The target was N-(5'-phosphoribosyl)anthranilate isomerase from Chlorobium phaeobacteroides, an enzyme of tryptophan biosynthesis. The site lay mostly on its loops, with a few residues from strands.

The target sequence: MTKIKICGITNPDDAIASCTAGADALGFNFSKASPRYIQPETALSIIEKLPPFISCVGVFVEQEPHEVNQICNLCRLDHAQLHAERYTAEKAVAVRGAKVIRVFRTGPDFTIDVVRTFAEETGITSFLFDAYRPGQPGGTGHVIEQQLAQKIFRETEHIGFGILAGGLKPENVAEATSTVRPYAVDTASGVEESPGRKNHQKIRDFVSAVHRSAELL

The starting design, an 88-residue minibinder: MKLKDMSKEEKREFLEEFLEYFYEVNGDDSGDNKEEMVEMLEISAENQGLDDEEFVEIIEYLKREEIEDYEQFKEAALRKFDELFENQ

Predicted structure:
């Protein structure tokens, strides 16, 4: 059964609605520049009230490893999602406060060998593959091209566990899930009414679409 | 909590950090046109307690400009900030 991560949680009502709908993981963004930023103390207060078996993921962009570790320990996070190219192999291994998820953007310079080399150097085997958006007029929120995503996930499944991200929403996730067969899917804006505020019906529709794709195939 | 008490240099650093953040993590949002880019900046600034005249004016400027991609958004935001800084 494909795992489901709902990212960008900023308040307890959205957290509980996500869990009730059947999410396996919640994401909390600790970058102060993010429209989905949450203070670590606020995230902890939410995490302490979650039902059991919900994985709590911190998202980090600009923080150095020591700050990542401090937040991981404070909030009792299960994972640290390192969401920037600045997180080199050296920096990633310095993150000890939670199990690391390394984000790879699938842009023109992306290759499977980058993932393999990173895993060999660090021992990290949890990956998130995110859509790359070049500075194209009108181009935003792209889903990884289906054939490229299939290739990435097939060729990296021997290295570790892949999370499919980027532009996923209720209307497209069933096809993406059935075609790519990822370990997990991730969404943030695809289930929102506005940045940082979830639409609970969209969350339910997203989870249902993922579950239906598993049943039919 | 002190964004409104920040120096002009610190305010520019916040804007640059936002632009870097947006570049690094934006790509999973289905609404990636100018209006959503401005909304994200506006919300991010509000989260930091921003009611600063320079940022409000930058946001209003970006709402009016024809901006079709990230590079145009970045260029417009930084140029407008520098204009406001120069007119001290």
């Amino acid at each position: 059964m494909t795992k489901i991560k709902i990212c960008g949680i900023t308040n307890p009502d959205d957290a509980i609605a996500s869990c009730t709908a059947g999410a396996d993981a919640l994401g909390f963004n600790f970058s102060k520049a993010s429209p989905r930023y949450i203070q670590p103390e606020t995230a902890l207060s939410i995490i302490e009230k979650l039902p059991p078996f919900i994985s709590c993921v911190g998202v980090f962009v600009e923080q150095e490893p020591h700050e990542v570790n401090q937040i991981c320990n404070l909030c009792r996070l299960d994972h640290a999602q390192l969401h920037a190219e600045r997180y080199t192999a050296e920096k990633a291994v310095a993150v000890r406060g939670a199990k690391v998820i390394r984000v790879f953007r699938t842009g023109p310079d992306f290759t499977i060998d980058v993932v393999r080399t990173f895993a060999e150097e660090t021992g990290i085997t949890s990956f998130l593959f995110d859509a790359y958006r070049p500075g194209q007029p009108g181009g935003t929120g792209h889903v990884i091209e289906q054939q490229l995503a299939q290739k990435i996930f097939r060729e990296t499944e021997h290295i570790g566990f892949g999370i499919l991200a980027g532009g996923l929403k209720p209307e497209n996730v069933a096809e993406a899930t059935s075609t790519v067969r990822p370990y997990a899917v991730d969404t943030a804006s695809g289930v929102e009414e506005s940045p940082g505020r979830k639409n609970h019906q969209k969350i339910r529709d997203f989870v249902s679409a993922v579950h239906r794709s598993a049943e039919l195939l | 909590m002190k964004l409104k008490d920040m120096s002009k240099e610190e305010k520019r650093e916040f804007l640059e950090e936002f632009l870097e953040y947006f570049y690094e993590v934006n790509g999973d949002d289905s609404g990636d046109n100018k209006e959503e880019m401005v909304e994200m900046l506006e919300i991010s600034a509000e989260n930091q307690g921003l009611d600063d005249e320079e940022f409000v004016e930058i946001i209003e400027y970006l709402k009016r400009e024809e901006i079709e991609d990230y590079e145009q958004f970045k260029e417009a935001a930084l140029r407008k900030f520098d204009e406001l800084f120069e007119n001290q």

The site included the target's Ser31 to Tyr37 loop, Val61 and Glu62, the stretch from His83 to Arg86, Arg105 and Pro195. Every structure and effect on binding here came from computation, not from experiment.

## Mutant 1: Asn47Gly

Asn47Gly, in the binder's helix 2, ranked about the same as the start, which remained the working design. The change removed an amide side chain, but neither version could be placed reliably on the target, so there were no contacts to compare.

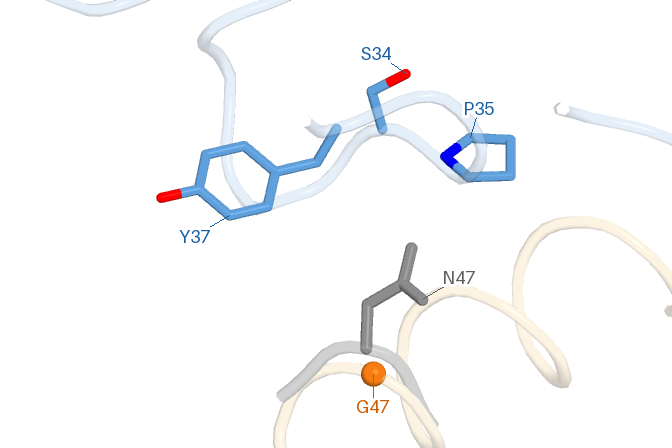
Asn47Gly near target Ser34, Pro35 and Tyr37, with the old side chain gray, the new residue orange and the target's residues blue. Throughout, dashed lines are the polar contacts of just the one model drawn; some don't hold up in repeat predictions, and the text doesn't count them.

## Mutant 2: Ser44Met

Ser44Met, one turn earlier in that helix, ranked worse and was dropped. A small hydroxyl group gave way to a long, nonpolar side chain. With the binding mode still uncertain, no contact could explain the loss.

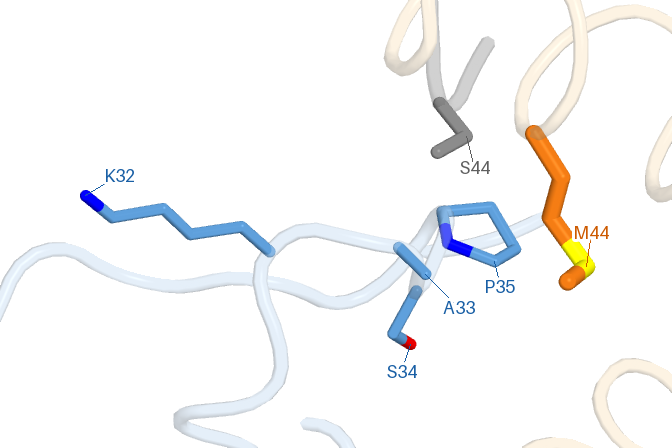
Ser44Met beside target Lys32, Ala33, Ser34 and Pro35.

## Mutant 3: Gly27Phe/Asp32Tyr/Asn47Tyr/Asp69Tyr

Gly27Phe/Asp32Tyr/Asn47Tyr/Asp69Tyr was expected to reduce affinity, and the start was kept. Aromatic rings at three loop positions and one in helix 2 added surface that might have been buried, yet no dependable placement emerged and the cause stayed unclear.

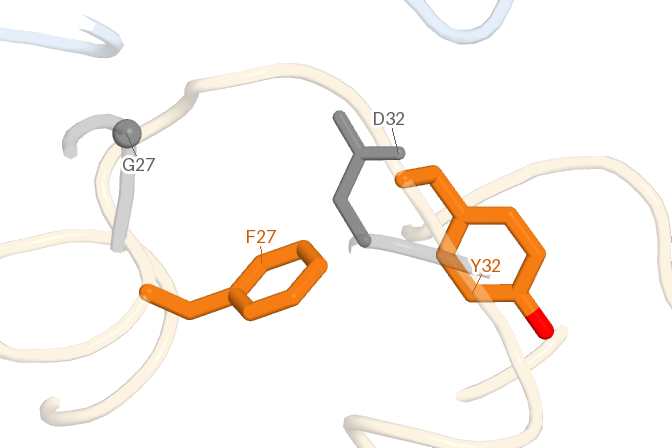
Gly27Phe and Asp32Tyr, with the old binder laid onto the new pose and no target residue near enough to draw.

## Mutant 4: Met40Asp

Met40Asp ranked better and became the working design. For the first time, the binder had a credible position on the target, with Asp40 in helix 2 resting against target Pro35.

Methionine would seem the more natural partner for a proline ring, and the aspartate showed no salt bridge. Perhaps its shorter side chain let the helix sit closer to the loop, although there was no trustworthy earlier structure to check this against.

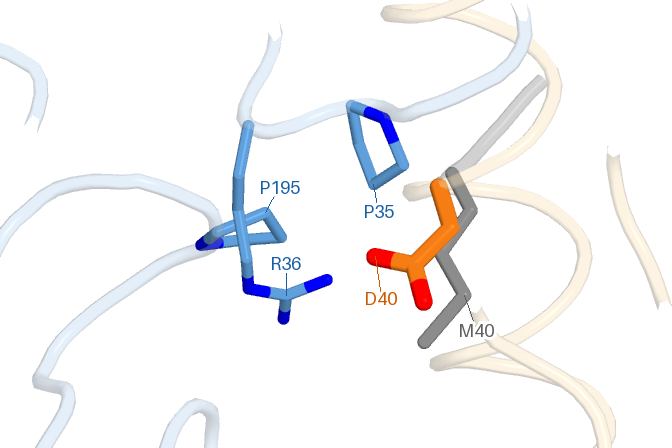
Met40Asp with target Pro35, Arg36 and Pro195.

## Mutant 5: Phe18Tyr/Glu39Lys/Ile43Phe/Ser44Gln

Phe18Tyr/Glu39Lys/Ile43Phe/Ser44Gln ranked far worse and was set aside. In the working design, binder Phe18 lay against target Ala33, Glu39 against Pro195, and Ile43 against both Pro35 and Pro195. Binder Ser44 hydrogen-bonded to the Ala33 backbone.

The mutant had no clear binding mode. Larger side chains may have crowded these loops, but the charge reversal at position 39 could also have mattered.

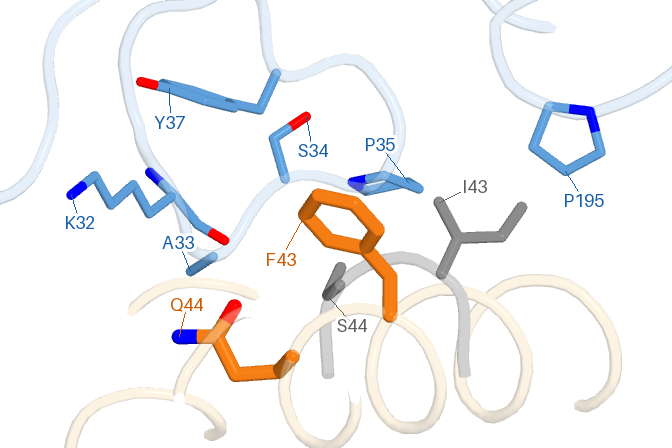
Ser44Gln and Ile43Phe laid onto the earlier design's pose, near target Ala33, Pro35, Tyr37 and Pro195.

## Mutant 6: Val25Pro/Asp28Ser/Glu39Tyr/Ser44Asn

A large drop in affinity was predicted for Val25Pro/Asp28Ser/Glu39Tyr/Ser44Asn, so the working design stood. Binder Val25 had nestled against target Ser34 and Val61. Binder Asp28, in a loop, had formed salt bridges with target Arg105 and Arg133, while also touching the like-charged Asp130.

Proline may have distorted helix 1, and serine could not supply the lost charge. Two helix 2 contact residues changed as well, so the now uncertain placement could not be traced to one change.

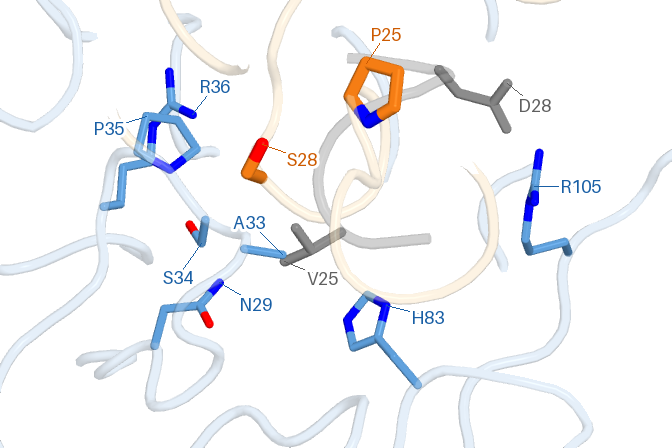
Asp28Ser and Val25Pro laid onto the earlier design's pose, with target Asn29, Ser34, His83 and Arg105.

## Mutant 7: Phe18Tyr/Glu24Asn/Glu39Ala/Ser44Asp

Phe18Tyr/Glu24Asn/Glu39Ala/Ser44Asp also ranked far worse and was discarded. Binder Glu24, in helix 1, had touched target Val61 and Ala84, made a backbone hydrogen bond with His83, and paired with Arg105. Asparagine offered less reach and no charge, which may be part of why the binder no longer settled on the site. The other changes, at positions facing target Ala33 and Pro195, were equally possible causes.

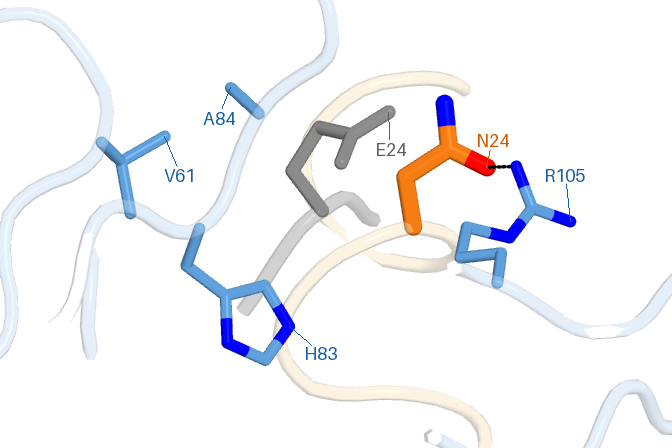
Glu24Asn among target Val61, His83, Ala84 and Arg105.

## Mutant 8: Gly31Glu

Gly31Glu was expected to enhance affinity and joined Asp40 in the working design. Neither residue at this loop position held a lasting contact with the target, but the binder shifted. Its Glu20 gained a salt bridge with target Arg86, and its Tyr21 gained a hydrogen bond to Asn29 and contact with Ser31.

In exchange, binder Phe18 left target Ala33, Tyr21 left Glu62, and Glu24 lost its backbone bond with His83. The benefit seemed indirect: replacing a flexible glycine may have reshaped the loop and reseated helix 1.

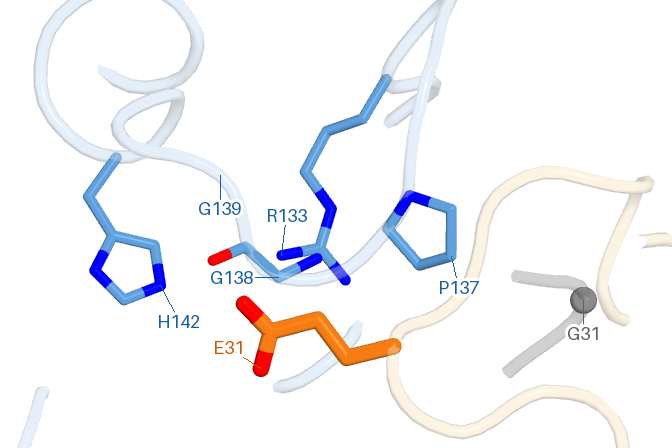
Gly31Glu, with the old binder laid onto the new pose, near target Arg133, Pro137 and His142.

## Mutant 9: Glu17Met/Tyr23Arg

Glu17Met/Tyr23Arg ranked better, and both helix 1 changes were carried forward. Binder Glu17 had only grazed target Ala33, whereas Met17 packed against Ala33 and Glu62. Position 23 brushed target Arg105 before and after, and elsewhere binder Gln48 came to rest on target Lys32.

Methionine looked the likelier contributor, since it offered nonpolar surface and removed a negative charge near a target glutamate, but it was not tested alone.

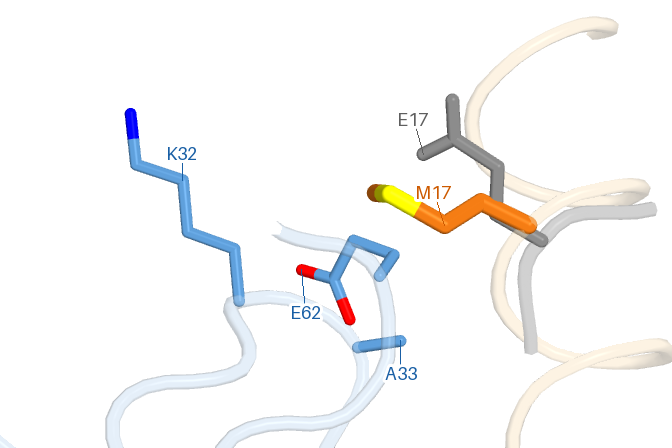
Glu17Met facing target Lys32, Ala33 and Glu62.

## Mutant 10: Leu3Gln/Asp32Phe/Ser44Ala/Lys63Arg

With Leu3Gln/Asp32Phe/Ser44Ala/Lys63Arg, predicted affinity rose, and all four changes entered the working design. Binder positions 3 and 32, in loops, and 63, in helix 3, had no persistent target contact in either form. Ala44 gave up serine's hydrogen bond to the target's Ala33 backbone and only skimmed Lys32 through Pro35.

The contacts did not explain the gain. Alanine might have stabilized helix 2 while staying small enough to fit, and the hydrogen bond was evidently dispensable in this combination.

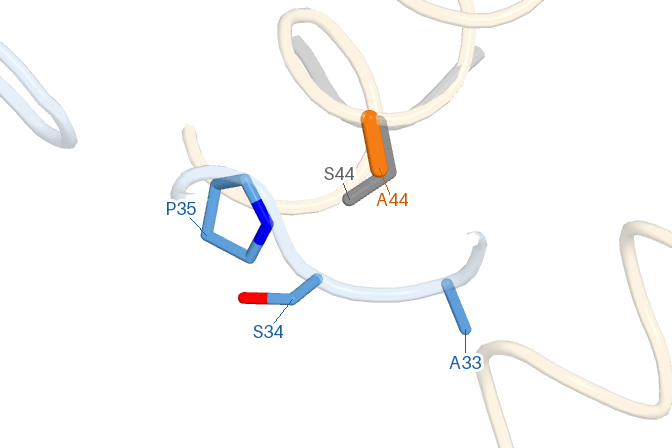
Ser44Ala next to target Ala33, Ser34 and Pro35.

## Mutant 11: Gln48Val

Gln48Val ranked worse, so glutamine stayed. From helix 2, Gln48 had lain against target Lys32, which valine scarcely reached. A long side chain with a polar tip probably suited the lysine better than a short, branched one, and valine is also less favorable in a helix.

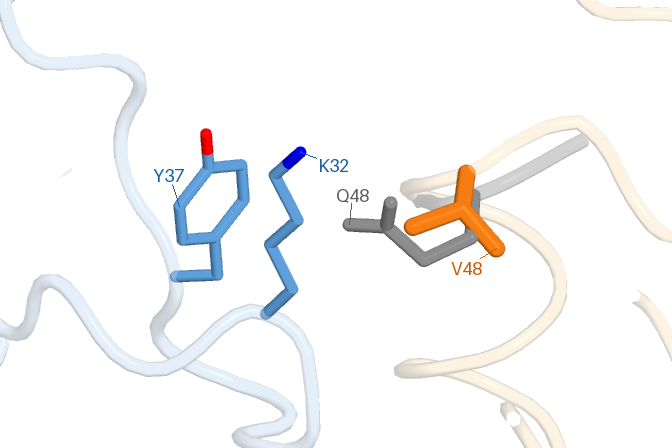
Gln48Val with target Lys32 and Tyr37.

## Mutant 12: Met17Ala/Asp40Gly

Met17Ala/Asp40Gly was expected to reduce affinity sharply and was not kept. Binder Met17 had by now been leaning on target Lys32 and Ala33, and Asp40 on Pro35. Alanine retained only a faint touch on Ala33, as did glycine on Pro35. Thinner packing from both helices probably caused the loss, though the share of each was unknown.

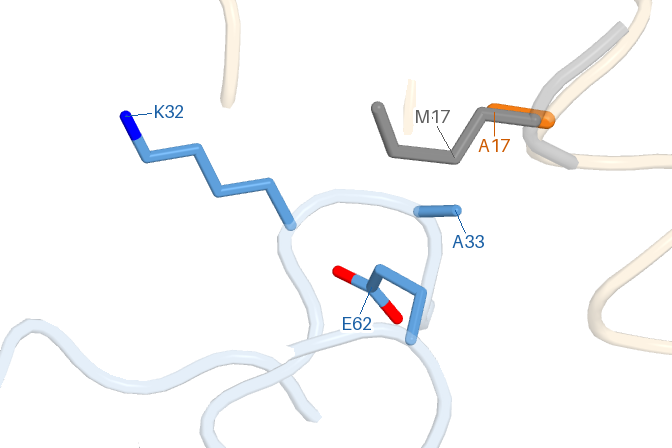
Met17Ala near target Lys32, Ala33 and Glu62.

## Mutant 13: Leu84Val

Leu84Val left the ranking essentially unchanged, and the working design kept leucine. Neither side chain in helix 4 engaged the target steadily, consistent with a conservative swap outside the interface.

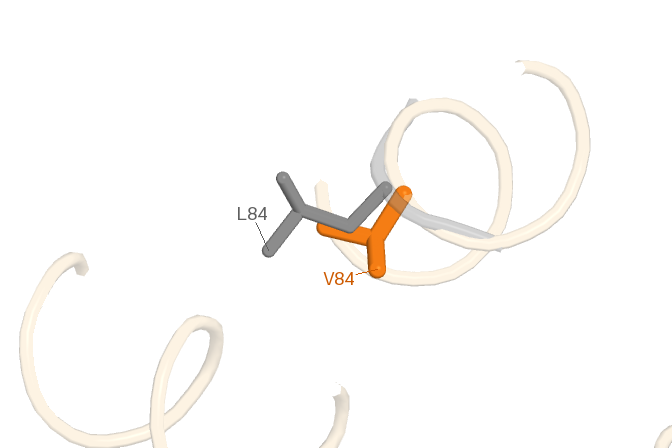
Leu84Val, with no target residue close enough to show.

## Mutant 14: Lys2Glu

Lys2Glu made no appreciable difference to predicted affinity and was not adopted. It reversed a charge in the binder's N-terminal loop, where neither residue had a stable partner on the target.

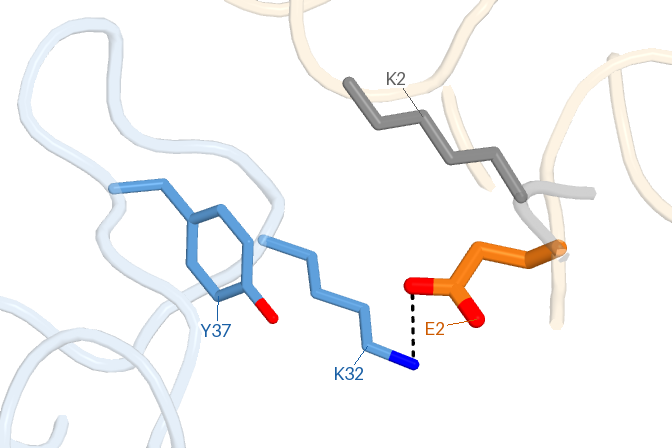
Lys2Glu, with the old binder laid onto the new pose and target Lys32 and Tyr37 drawn.

## Mutant 15: Phe14Leu/Asp40Gly/Ile43Val/Gln48Asn

Phe14Leu/Asp40Gly/Ile43Val/Gln48Asn ranked far worse than the working design. In helix 1, Leu14 lost phenylalanine's light touch on target Lys32 and Ala33. Binder Gly40 hardly met target Pro35, Val43 kept Pro35 but lost Pro195, and Asn48 traded packing against Lys32 for a hydrogen bond to its backbone.

The binder also moved, bringing its Phe18 onto target Ala33 and taking its Glu39 off Pro195. The new contacts apparently did not make up for a looser fit around the two prolines, although no single change could be blamed.

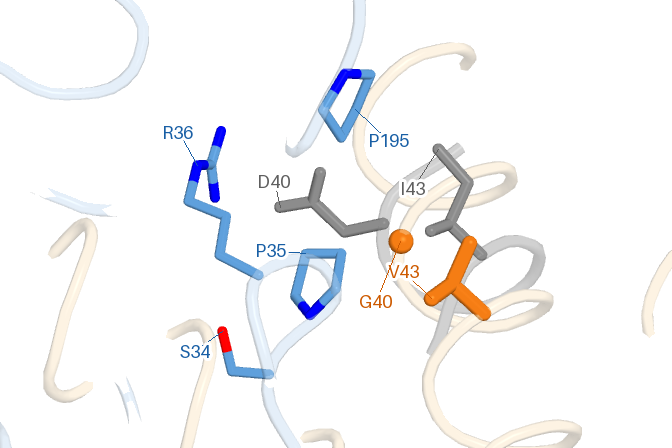
Ile43Val and Asp40Gly with target Ser34, Pro35, Arg36 and Pro195.

## The resulting design

Mutant 10 was the best overall, ranking far better than the start, with a confidently predicted interface. It carried Leu3Gln/Glu17Met/Tyr23Arg/Gly31Glu/Asp32Phe/Met40Asp/Ser44Ala/Lys63Arg.

Its sequence: MKQKDMSKEEKREFLEMFLEYFREVNGDDSEFNKEEMVEDLEIAAENQGLDDEEFVEIIEYLRREEIEDYEQFKEAALRKFDELFENQ

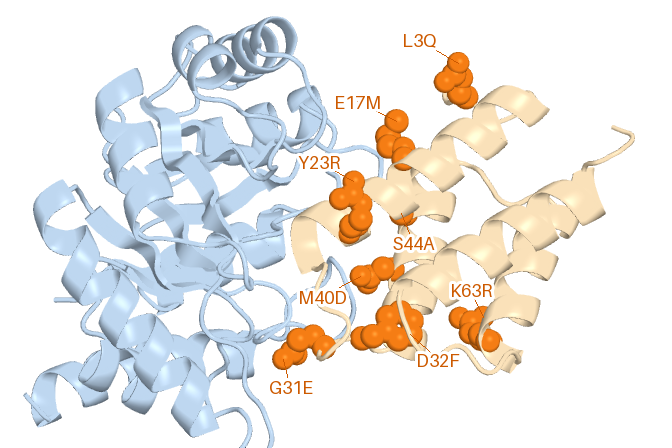
The final complex, with the target pale blue, the binder pale orange and side chains that differ from the start as orange spheres.

So what did this target want? The predictions favored two helices laid against its loops. On helix 1, nonpolar Met17 covered target Lys32 and Ala33, and acidic Glu20 paired with Arg86. Binder Tyr21 offered a ring to target Ser31, Ala33, Ser34 and Val61, and hydrogen bonds to Asn29 and Ser34. The binder's long, polar Glu24 lay on target Val61 and Ala84 and bonded to the Glu85 backbone.

On helix 2, Glu39, compact Asp40 and hydrophobic Ile43 together covered target Pro35 and Pro195, while the long Gln48 reached Lys32. Binder Asn47 hydrogen-bonded to the Pro35 backbone, though its value in this pose went untested. Binder position 44 appeared to suit a small residue, and loop position 31 fared better with glutamate than glycine.

The predictions argued against shortening the side chains at binder positions 17, 43 and 48, against methionine or glycine at 40, and against anything larger than serine at 44. Much of that evidence came from combined changes, and the firmest lessons were those from single ones: aspartate over methionine at 40, glutamate at 31, glutamine over valine at 48, and no methionine at 44.